# Nanobody variants against a cyanobacterial polyketide cyclase family protein

The nanobody covered a patch of β-strands and an adjoining loop, where hydrophobic side chains lay beside several charged ones. This surface belonged to a Cyanobacteriota protein of the polyketide cyclase / dehydrase and lipid transport family.

Target sequence: MRAWLSKFVHRKHRRFCVSLVRTYREISSASVDELWQKVVDLTDVSWHPLLKSTNVPYGLVPKPGLIYQAVTRFSPIPIRIFVERVNPREMLSIRVMAIPGVEERVTYQVESTVCGTCLSYSVTLRGWLSPLIWSFSRPYADRVARSLVEAVEKTALPAVSGQKKPLHGIGDW

Starting nanobody: QLQLVESGGGLVQAGGSMRLSCAASRNISNLALGWHRQAPGKQRELVAKIVGGRASYADSVKGRFTISRDNTKNTVYLQMNSLKVEDTAVYYCAALDLDYLKPYWGQGTQVTVSS

Here is the predicted structure of the unmutated complex.
């Protein structure tokens, strides 16, 4: 798990006494556009280890200021999520307003690298309940970036590599 | 801080095989590793990568090329089989330090496939 190394390096650079920051990175063969489309598809969270559903209408493009609801896999009580910043094909930043006493920011970043496209998933927690929340959520946060990348790569595997377009006629299902 | 040195390139007949090696100056366990190539007049392209235990390939080389790594020798390999004239290029070893997203490049090794 390469993310735990990032955590140690970050901690050494800062004298923070207030916030916990964790960053997880994964490398994918998928393009920036393919990963970005998954990042901003707030309707479909079936890939997400912590989220069960959202109330985002199909086809909605996230914009700063959007507030939406999500239901976790662990409670039927909806949580509110605020889209803080959207840099297309680069970064999505959201605030998760689940529990009083904890401020949570989640950032997804997508960038091309020499070994493929990198997806970065960062979680920032602040507040007096942050250690408790992190102890519960850490095993799931550990899997978010991998799960997103796997979901994108699974969709891209069938027939799309080198195979042509079967959609030229109505009769090819 | 990381040096990558490629070896194993040269002249080979079409249909033949060749193995490239890339020796790293330090531990590669936590690196994403890959091979790029640049044919004359073309842009450099990623042909293979290995991250952890997972390898992936460009469509043009799938089934013919195999990337592997030996963490005890700090070396990454590219086995190239069924070589075609179109595979003629300078091949570069690349590494990415995932903690800092810092790229490293080797100097390249020429592979020439003759018909």
């Amino acid at each position: 798990m390469r993310a735990w190394l990032s955590k140690f390096v970050h901690r050494k650079h800062r004298r923070f006494c207030v916030s916990l920051v964790r960053t997880y990175r994964e490398i994918s063969s998928a393009s920036v556009d393919e990963l970005w489309q998954k990042v901003v598809d707030l309707t479909d969270v079936s890939w997400h280890p912590l989220l069960k559903s959202t109330n985002v209408p199909y086809g909605l493009v996230p914009k700063p200021g959007l507030i939406y609801q999500a239901v976790t896999r662990f409670s039927p009580i909806p949580i509110r999520i605020f889209v803080e910043r959207v840099n297309p094909r680069e970064m999505l930043s959201i605030r998760v307003m689940a529990i009083p006493g904890v401020e949570e920011r989640v950032t997804y970043q997508v960038e091309s690298t020499v070994c493929g496209t990198c997806l970065s998933y960062s979680v920032t927690l602040r507040g007096w309940l942050s250690p408790l929340i992190w102890s519960f959520s850490r095993p799931y946060a550990d899997r978010v970036a991998r799960s997103l990348v796997e979901a994108v790569e699974k969709t891209a595997l069938p027939a799309v590599s080198g195979q042509k377009k079967p959609l030229h006629g109505i009769g090819d299902w | 801080q990381l040096q990558l040195v490629e070896s194993g390139g040269g002249l080979v007949q079409a249909g033949g095989s060749m193995r490239l090696s890339c020796a790293a100056s330090r531990n590669i366990s936590n690196l994403a590793l890959g091979w790029h190539r640049q044919a004359p007049g073309k842009q450099r392209e990623l042909v293979a990568k290995i991250v952890g235990g997972r390898a992936s390939y460009a469509d043009s080389v799938k089934g013919r090329f195999t990337i592997s790594r030996d963490n005890t020798k700090n070396t990454v390999y590219l086995q190239m089989n069924s070589l075609k004239v179109e595979d003629t290029a300078v091949y570069y070893c690349a590494a990415l330090d995932l903690d800092y997203l810092k790229p490293y490049w080797g100097q390249g090794t020429q592979v020439t496939v003759s018909s």

Binding was never measured; all structures and outcomes here were computed. Numbering runs sequentially along each chain rather than by an antibody scheme.

The target's strands presented Arg25, Glu26, Ile27, Glu111 and Cys118, and its loop presented Thr113, Val114 and Cys115. Each step mutated the parent, meaning the best nanobody so far, and mutations were carried forward only where stated.

## Tyrosine in place of Lys49

Lys49, in CDR2, lay against target Ile27 and Ser29 and hydrogen-bonded to the serine. Carrying tyrosine, the binder was predicted to bind far less well than the parent. No reliable pose emerged, though the rigid ring may have fitted poorly in this background.

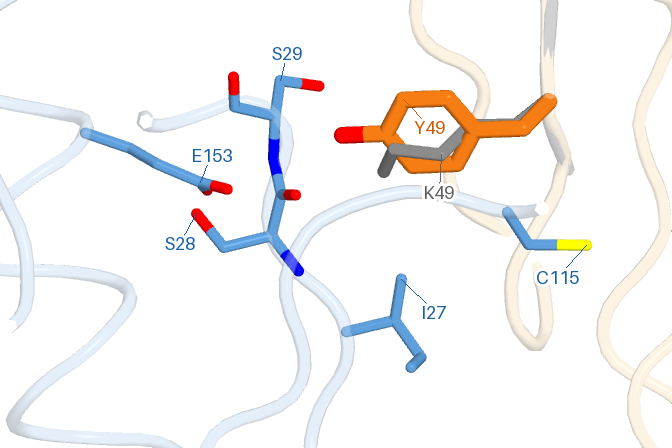
Tyrosine (orange) in place of Lys49 (gray), overlaid on the parent's pose, with target Ile27, Ser29 and Cys115 (blue). Dashes in these pictures mark polar contacts in a single prediction; a bond that most other predictions lack is treated as absent in the text.

## Tyrosine in place of Gly52, tryptophan in place of Leu98

Gly52 in CDR2 had no lasting contact, while Leu98 in CDR3 rested on target Ile27 and made a backbone hydrogen bond to Arg25. The pair greatly weakened predicted binding. The placement was uncertain, and either large ring could have caused crowding.

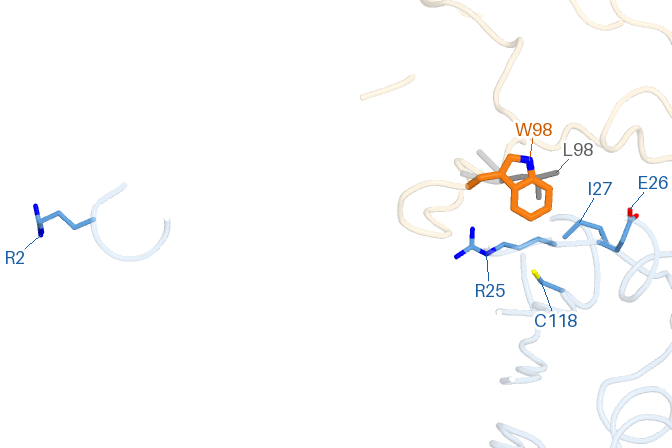
Tryptophan in place of Leu98, with target Arg25, Glu26 and Ile27.

## Serine in place of Arg54, leucine in place of Asp99

Arg54 in CDR2 formed a salt bridge with target Glu26, near the like charge of Arg146. The backbone of Asp99 in CDR3 hydrogen-bonded to target Arg25. The change seemed to hurt modelled binding. No dependable pose remained, and losing either charge might have contributed.

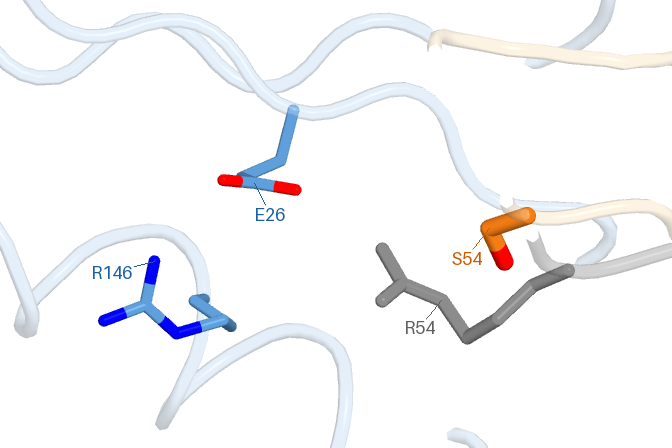
Serine in place of Arg54, with target Glu26 and Arg146.

## Histidine in place of Arg54

This step changed only the arginine paired with target Glu26. When histidine was introduced, predicted binding declined steeply. The complex was poorly defined, but a shorter, mostly neutral side chain probably could not match arginine's reach.

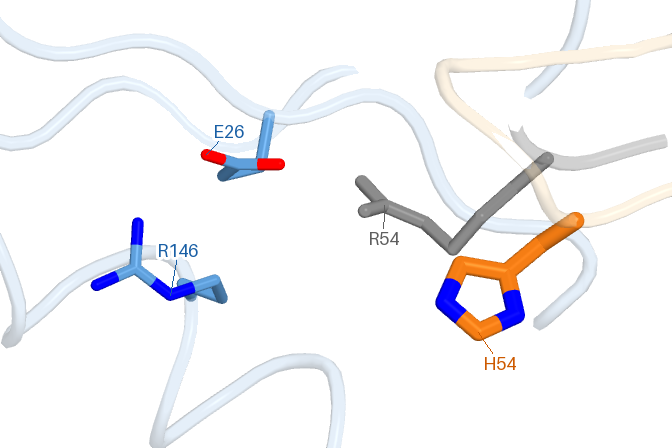
Histidine in place of Arg54, with target Glu26 and Arg146.

## Valine in place of Lys49, leucine in place of Arg54

These CDR2 residues had made polar contacts with target Ser29 and Glu26, respectively. With both mutations, the binder was severely impaired in computed binding. It had no clear pose, perhaps because neither aliphatic side chain could supply those bonds.

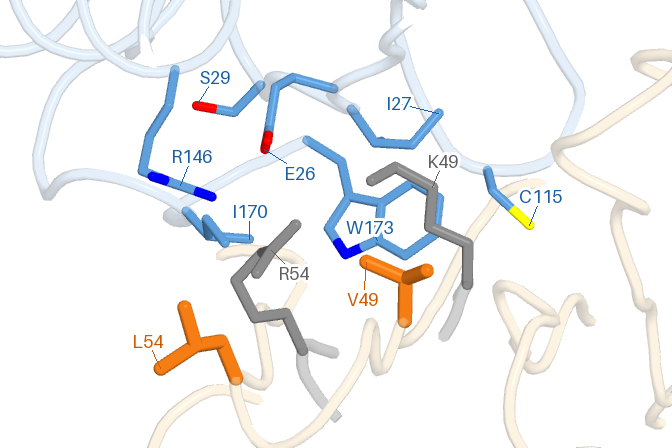
Valine in place of Lys49 and leucine in place of Arg54, with target Glu26, Ile27 and Ser29.

## Phenylalanine in place of Asn30

Asn30 in CDR1 made no persistent contact with the target. Phenylalanine had essentially no effect on predicted binding. The ring found no partner either, which likely explained the tolerance. The binder's Arg54 lost its bridge to target Glu26, suggesting that the bridge itself was dispensable.

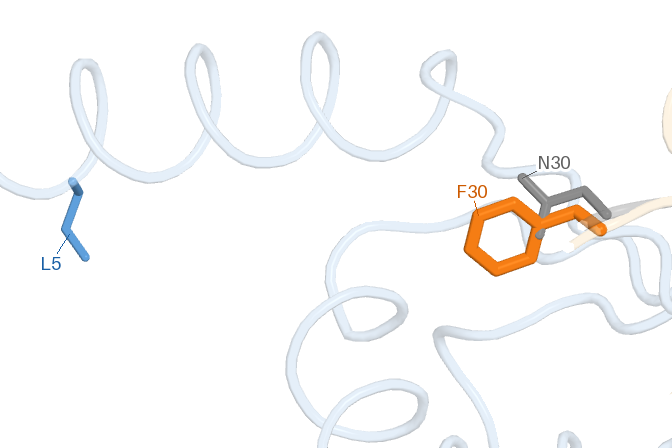
Phenylalanine in place of Asn30, with target Leu5.

## Isoleucine in place of Gly34, alanine in place of Tyr100

Gly34 in CDR1 grazed target Cys115, and Tyr100 in CDR3 had no regular target partner. The change appeared to hurt predicted binding badly. Without a trustworthy pose, crowding near the target loop and loss of support within CDR3 both remained possible.

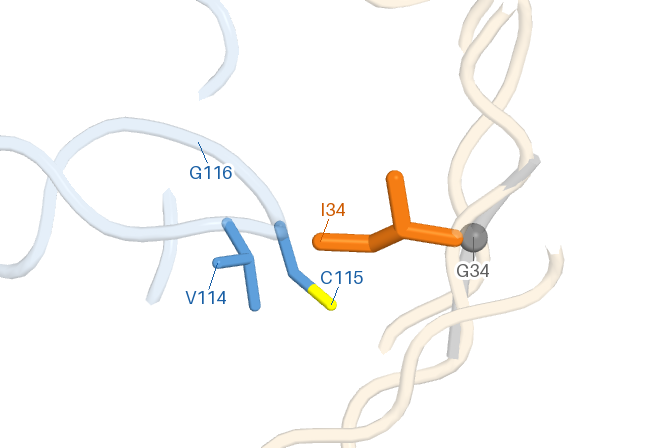
Isoleucine in place of Gly34, overlaid on the parent's pose, with target Val114, Cys115 and Gly116.

## Asparagine in place of Ala32, isoleucine in place of Asp99

Ala32 in CDR1 sat against target Cys115, while Asp99 held target Arg25 through its backbone. When both were replaced, modelled binding fell sharply. The pose was unresolved; the amide may have been too large, or isoleucine may have distorted CDR3.

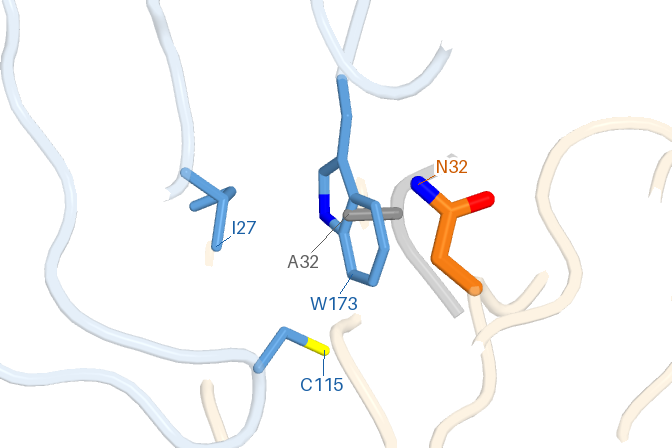
Asparagine in place of Ala32, with target Ile27 and Cys115.

## Glutamine in place of Ala32, leucine in place of Asp99

The same contacts, with target Cys115 and Arg25, were involved here. Carrying this pair, the binder was expected to bind much more weakly. It again lacked a convincing pose, consistent with a need for a small residue at 32, although neither step isolated that position.

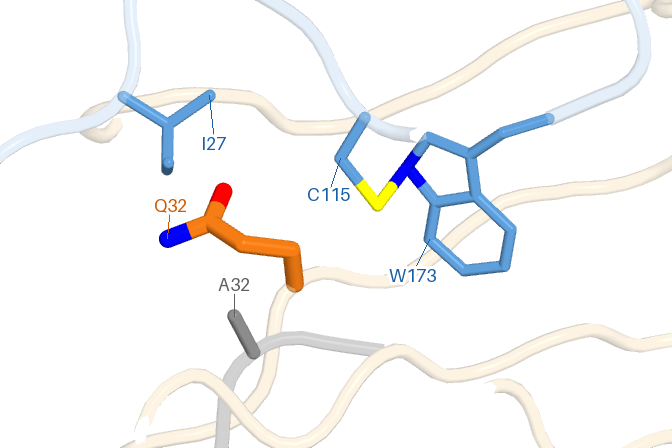
Glutamine in place of Ala32, with target Ile27 and Cys115.

## Asparagine in place of Pro103

Pro103 in CDR3 leaned on target Val114. Asparagine improved predicted binding, and this variant became the parent. Asn103 kept the packing and added a hydrogen bond to the valine's backbone. Proline has no hydrogen-bond donor, so better pairing with the loop plausibly explained the gain. It came despite two lost contacts, binder Arg54 with target Glu26 and binder Leu96 with target Cys115.

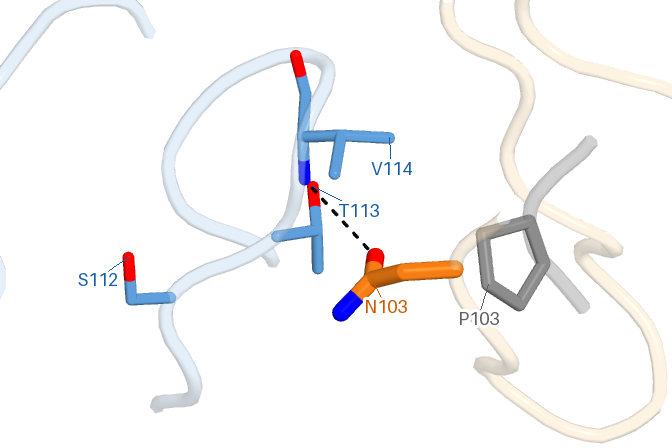
Asparagine in place of Pro103, with target Ser112, Thr113 and Val114.

## Lysine in place of Arg54, glutamate in place of Leu101

Arg54 now lay near target Arg146 without its salt bridge, and Leu101 in CDR3 covered target Arg25, Glu111 and Cys118. The change seemed very damaging to computed binding. No pose was secure, but a carboxylate beside target Glu111 could have been repelled, and lysine may have added to the cost.

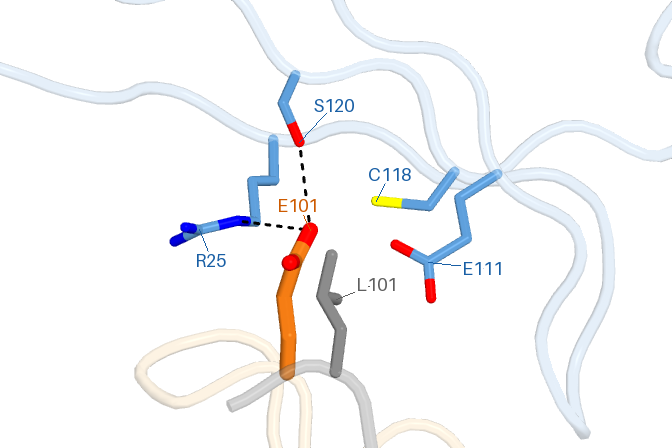
Glutamate in place of Leu101, with target Arg25, Glu111 and Cys118.

## Aspartate in place of Leu98

Leu98 met target Ile27 with its side chain and Arg25 with its backbone. When aspartate was introduced, predicted binding dropped far below the parent's. Asp98 held no stable contact, probably because a charge suited the hydrophobic isoleucine poorly.

The effects spread: binder Lys49 and Asn103 lost their hydrogen bonds, and Leu101 left target Cys118. New contacts, from Lys49 to target Ser29 and Gly116 and from Arg54 to target Glu153, evidently did not compensate.

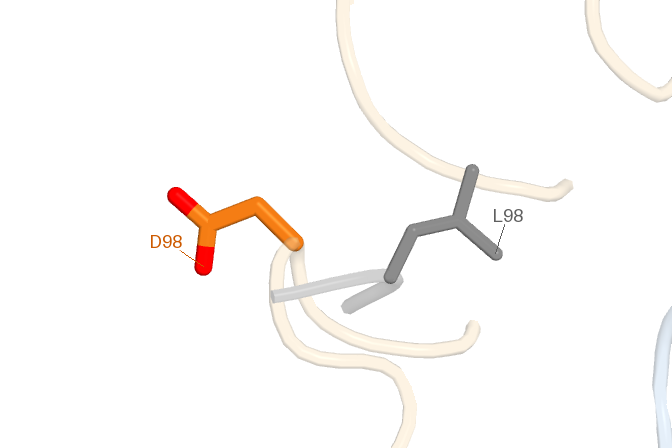
Aspartate in place of Leu98, with the parent overlaid on the variant's pose.

## Threonine in place of Leu101

Leu101 spanned target Arg25, Glu111 and Cys118. Carrying threonine, the binder was impaired in modelled binding relative to the parent. Thr101 only brushed target Arg25, Glu111 and Thr113, suggesting that leucine's longer nonpolar side chain was needed to cover the strands.

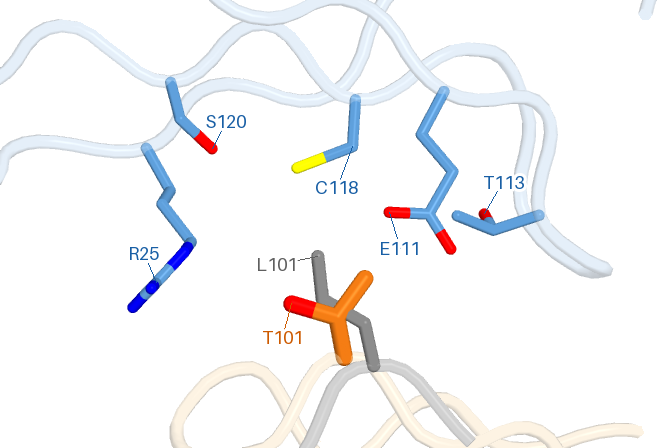
Threonine in place of Leu101, with target Arg25, Glu111, Thr113 and Cys118.

## Leucine in place of Val51, lysine in place of Leu98

Val51 in CDR2 and Leu98 both pressed on target Ile27. The mutations weakened predicted binding greatly and left the pose in doubt. A charge at 98 may again have been unwelcome, though the extra bulk at 51 could also have mattered.

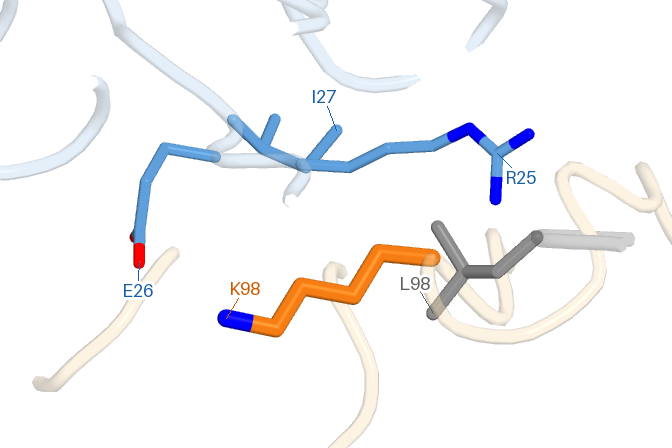
Lysine in place of Leu98, with target Arg25, Glu26 and Ile27.

## Aspartate in place of Gly34, glutamate in place of Asp99

In this parent, Gly34 and Asp99 only skimmed target Cys115 and Arg25, respectively. The change seemed to do little or nothing to predicted binding. The nanobody docked differently, however, with Asp34 hydrogen-bonded to target Tyr58 and Glu99 just reaching target Pro88 and Arg89. The result therefore said little about tolerance in the original pose.

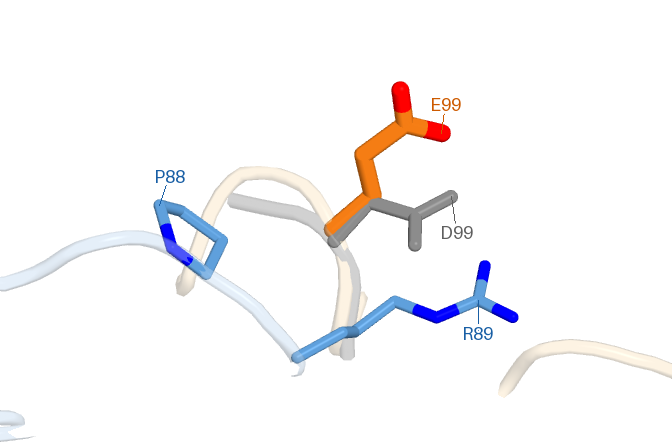
Glutamate in place of Asp99, with the parent overlaid on the variant's pose beside target Pro88 and Arg89.

## Isoleucine in place of both Leu98 and Asn103

Leu98 engaged target Arg25 and Ile27, while Asn103 hydrogen-bonded to target Val114. When both became isoleucine, computed binding declined heavily. No credible pose was found. Loss of the amide at 103 or awkward β-branching at 98 might have been responsible.

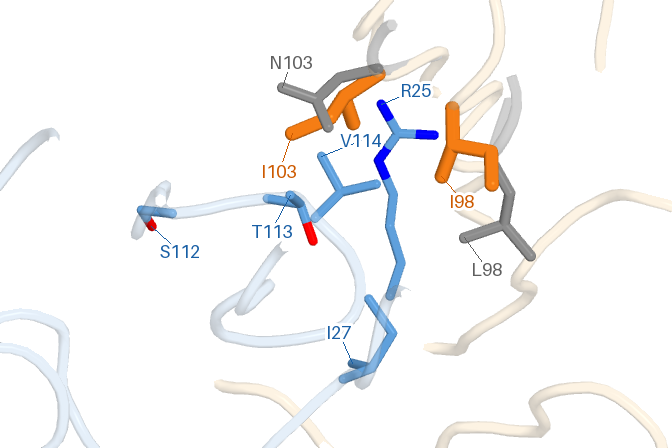
Isoleucine in place of Leu98 and Asn103, overlaid on the parent's pose, with target Arg25, Ile27 and Val114.

## Glycine in place of Ser29, tyrosine in place of Lys49

The binder's own Ser29, in CDR1, had no consistent contact, while Lys49 hydrogen-bonded to the target's Ser29. Carrying both mutations, the binder was improved in predicted binding and became the parent.

Gly29 also stayed off the target. Tyr49 lay against target Ile27, Cys115 and Gly116 and hydrogen-bonded to the backbone of target Ser29, while binder Arg54 regained its bridge to Glu26. A ring spanning strand and loop looked favorable, yet the same tyrosine alone had fared very badly in the first step. Its fit may have depended on Gly29, Asn103 or both, and the contacts did not show why.

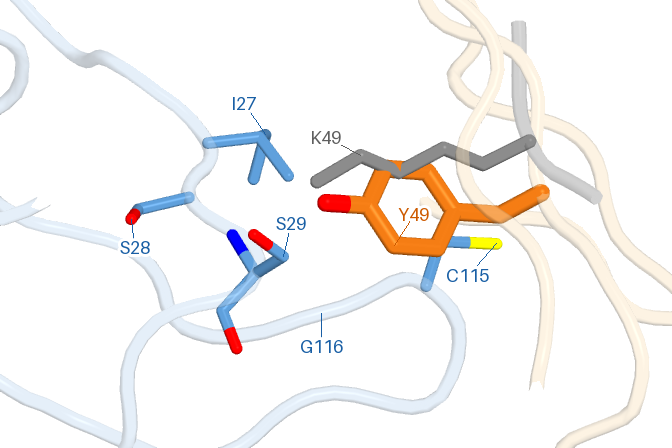
Tyrosine in place of Lys49, with target Ile27, Ser29, Cys115 and Gly116.

## The final nanobody and the target's preferences

The best design overall combined glycine in place of Ser29, tyrosine in place of Lys49 and asparagine in place of Pro103. It was predicted to bind far better than the start, with moderate confidence in the interface.

Final nanobody: QLQLVESGGGLVQAGGSMRLSCAASRNIGNLALGWHRQAPGKQRELVAYIVGGRASYADSVKGRFTISRDNTKNTVYLQMNSLKVEDTAVYYCAALDLDYLKNYWGQGTQVTVSS

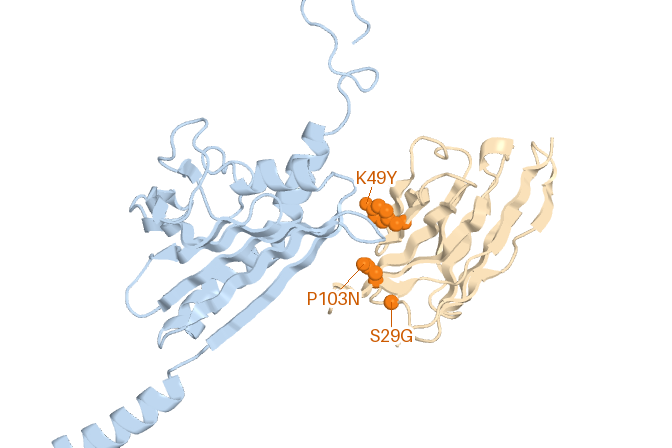
The final complex, with the target pale blue, the binder pale orange and side chains differing from the start as orange spheres.

The predictions favored nonpolar cover for the target's strands, with binder Val51 and Leu98 on Ile27 and binder Leu101 across Arg25 and Cys118. Single mutations supported leucine at both 98 and 101, and the backbone at 98 and 99 hydrogen-bonded to target Arg25. Beside target Glu26, no variant that replaced Arg54 matched its parent, although the salt bridge came and went.

At the target loop, the binder's small Ala32 met Cys115 and its Leu96 met Thr113. Binder His36, Ala94, Asn103 and Trp105 surrounded Val114, with His36 bonding to its backbone. Asparagine was preferred to proline at 103, though its hydrogen bond was absent from the final model. Tyrosine at 49 was favored only alongside Gly29 and Asn103.

The predictions argued against aspartate at 98, threonine at 101 and histidine at 54. Less firmly, because the evidence came from paired mutations, they also disfavored larger polar residues at 32, other replacements for Leu98 and a negative charge at 101.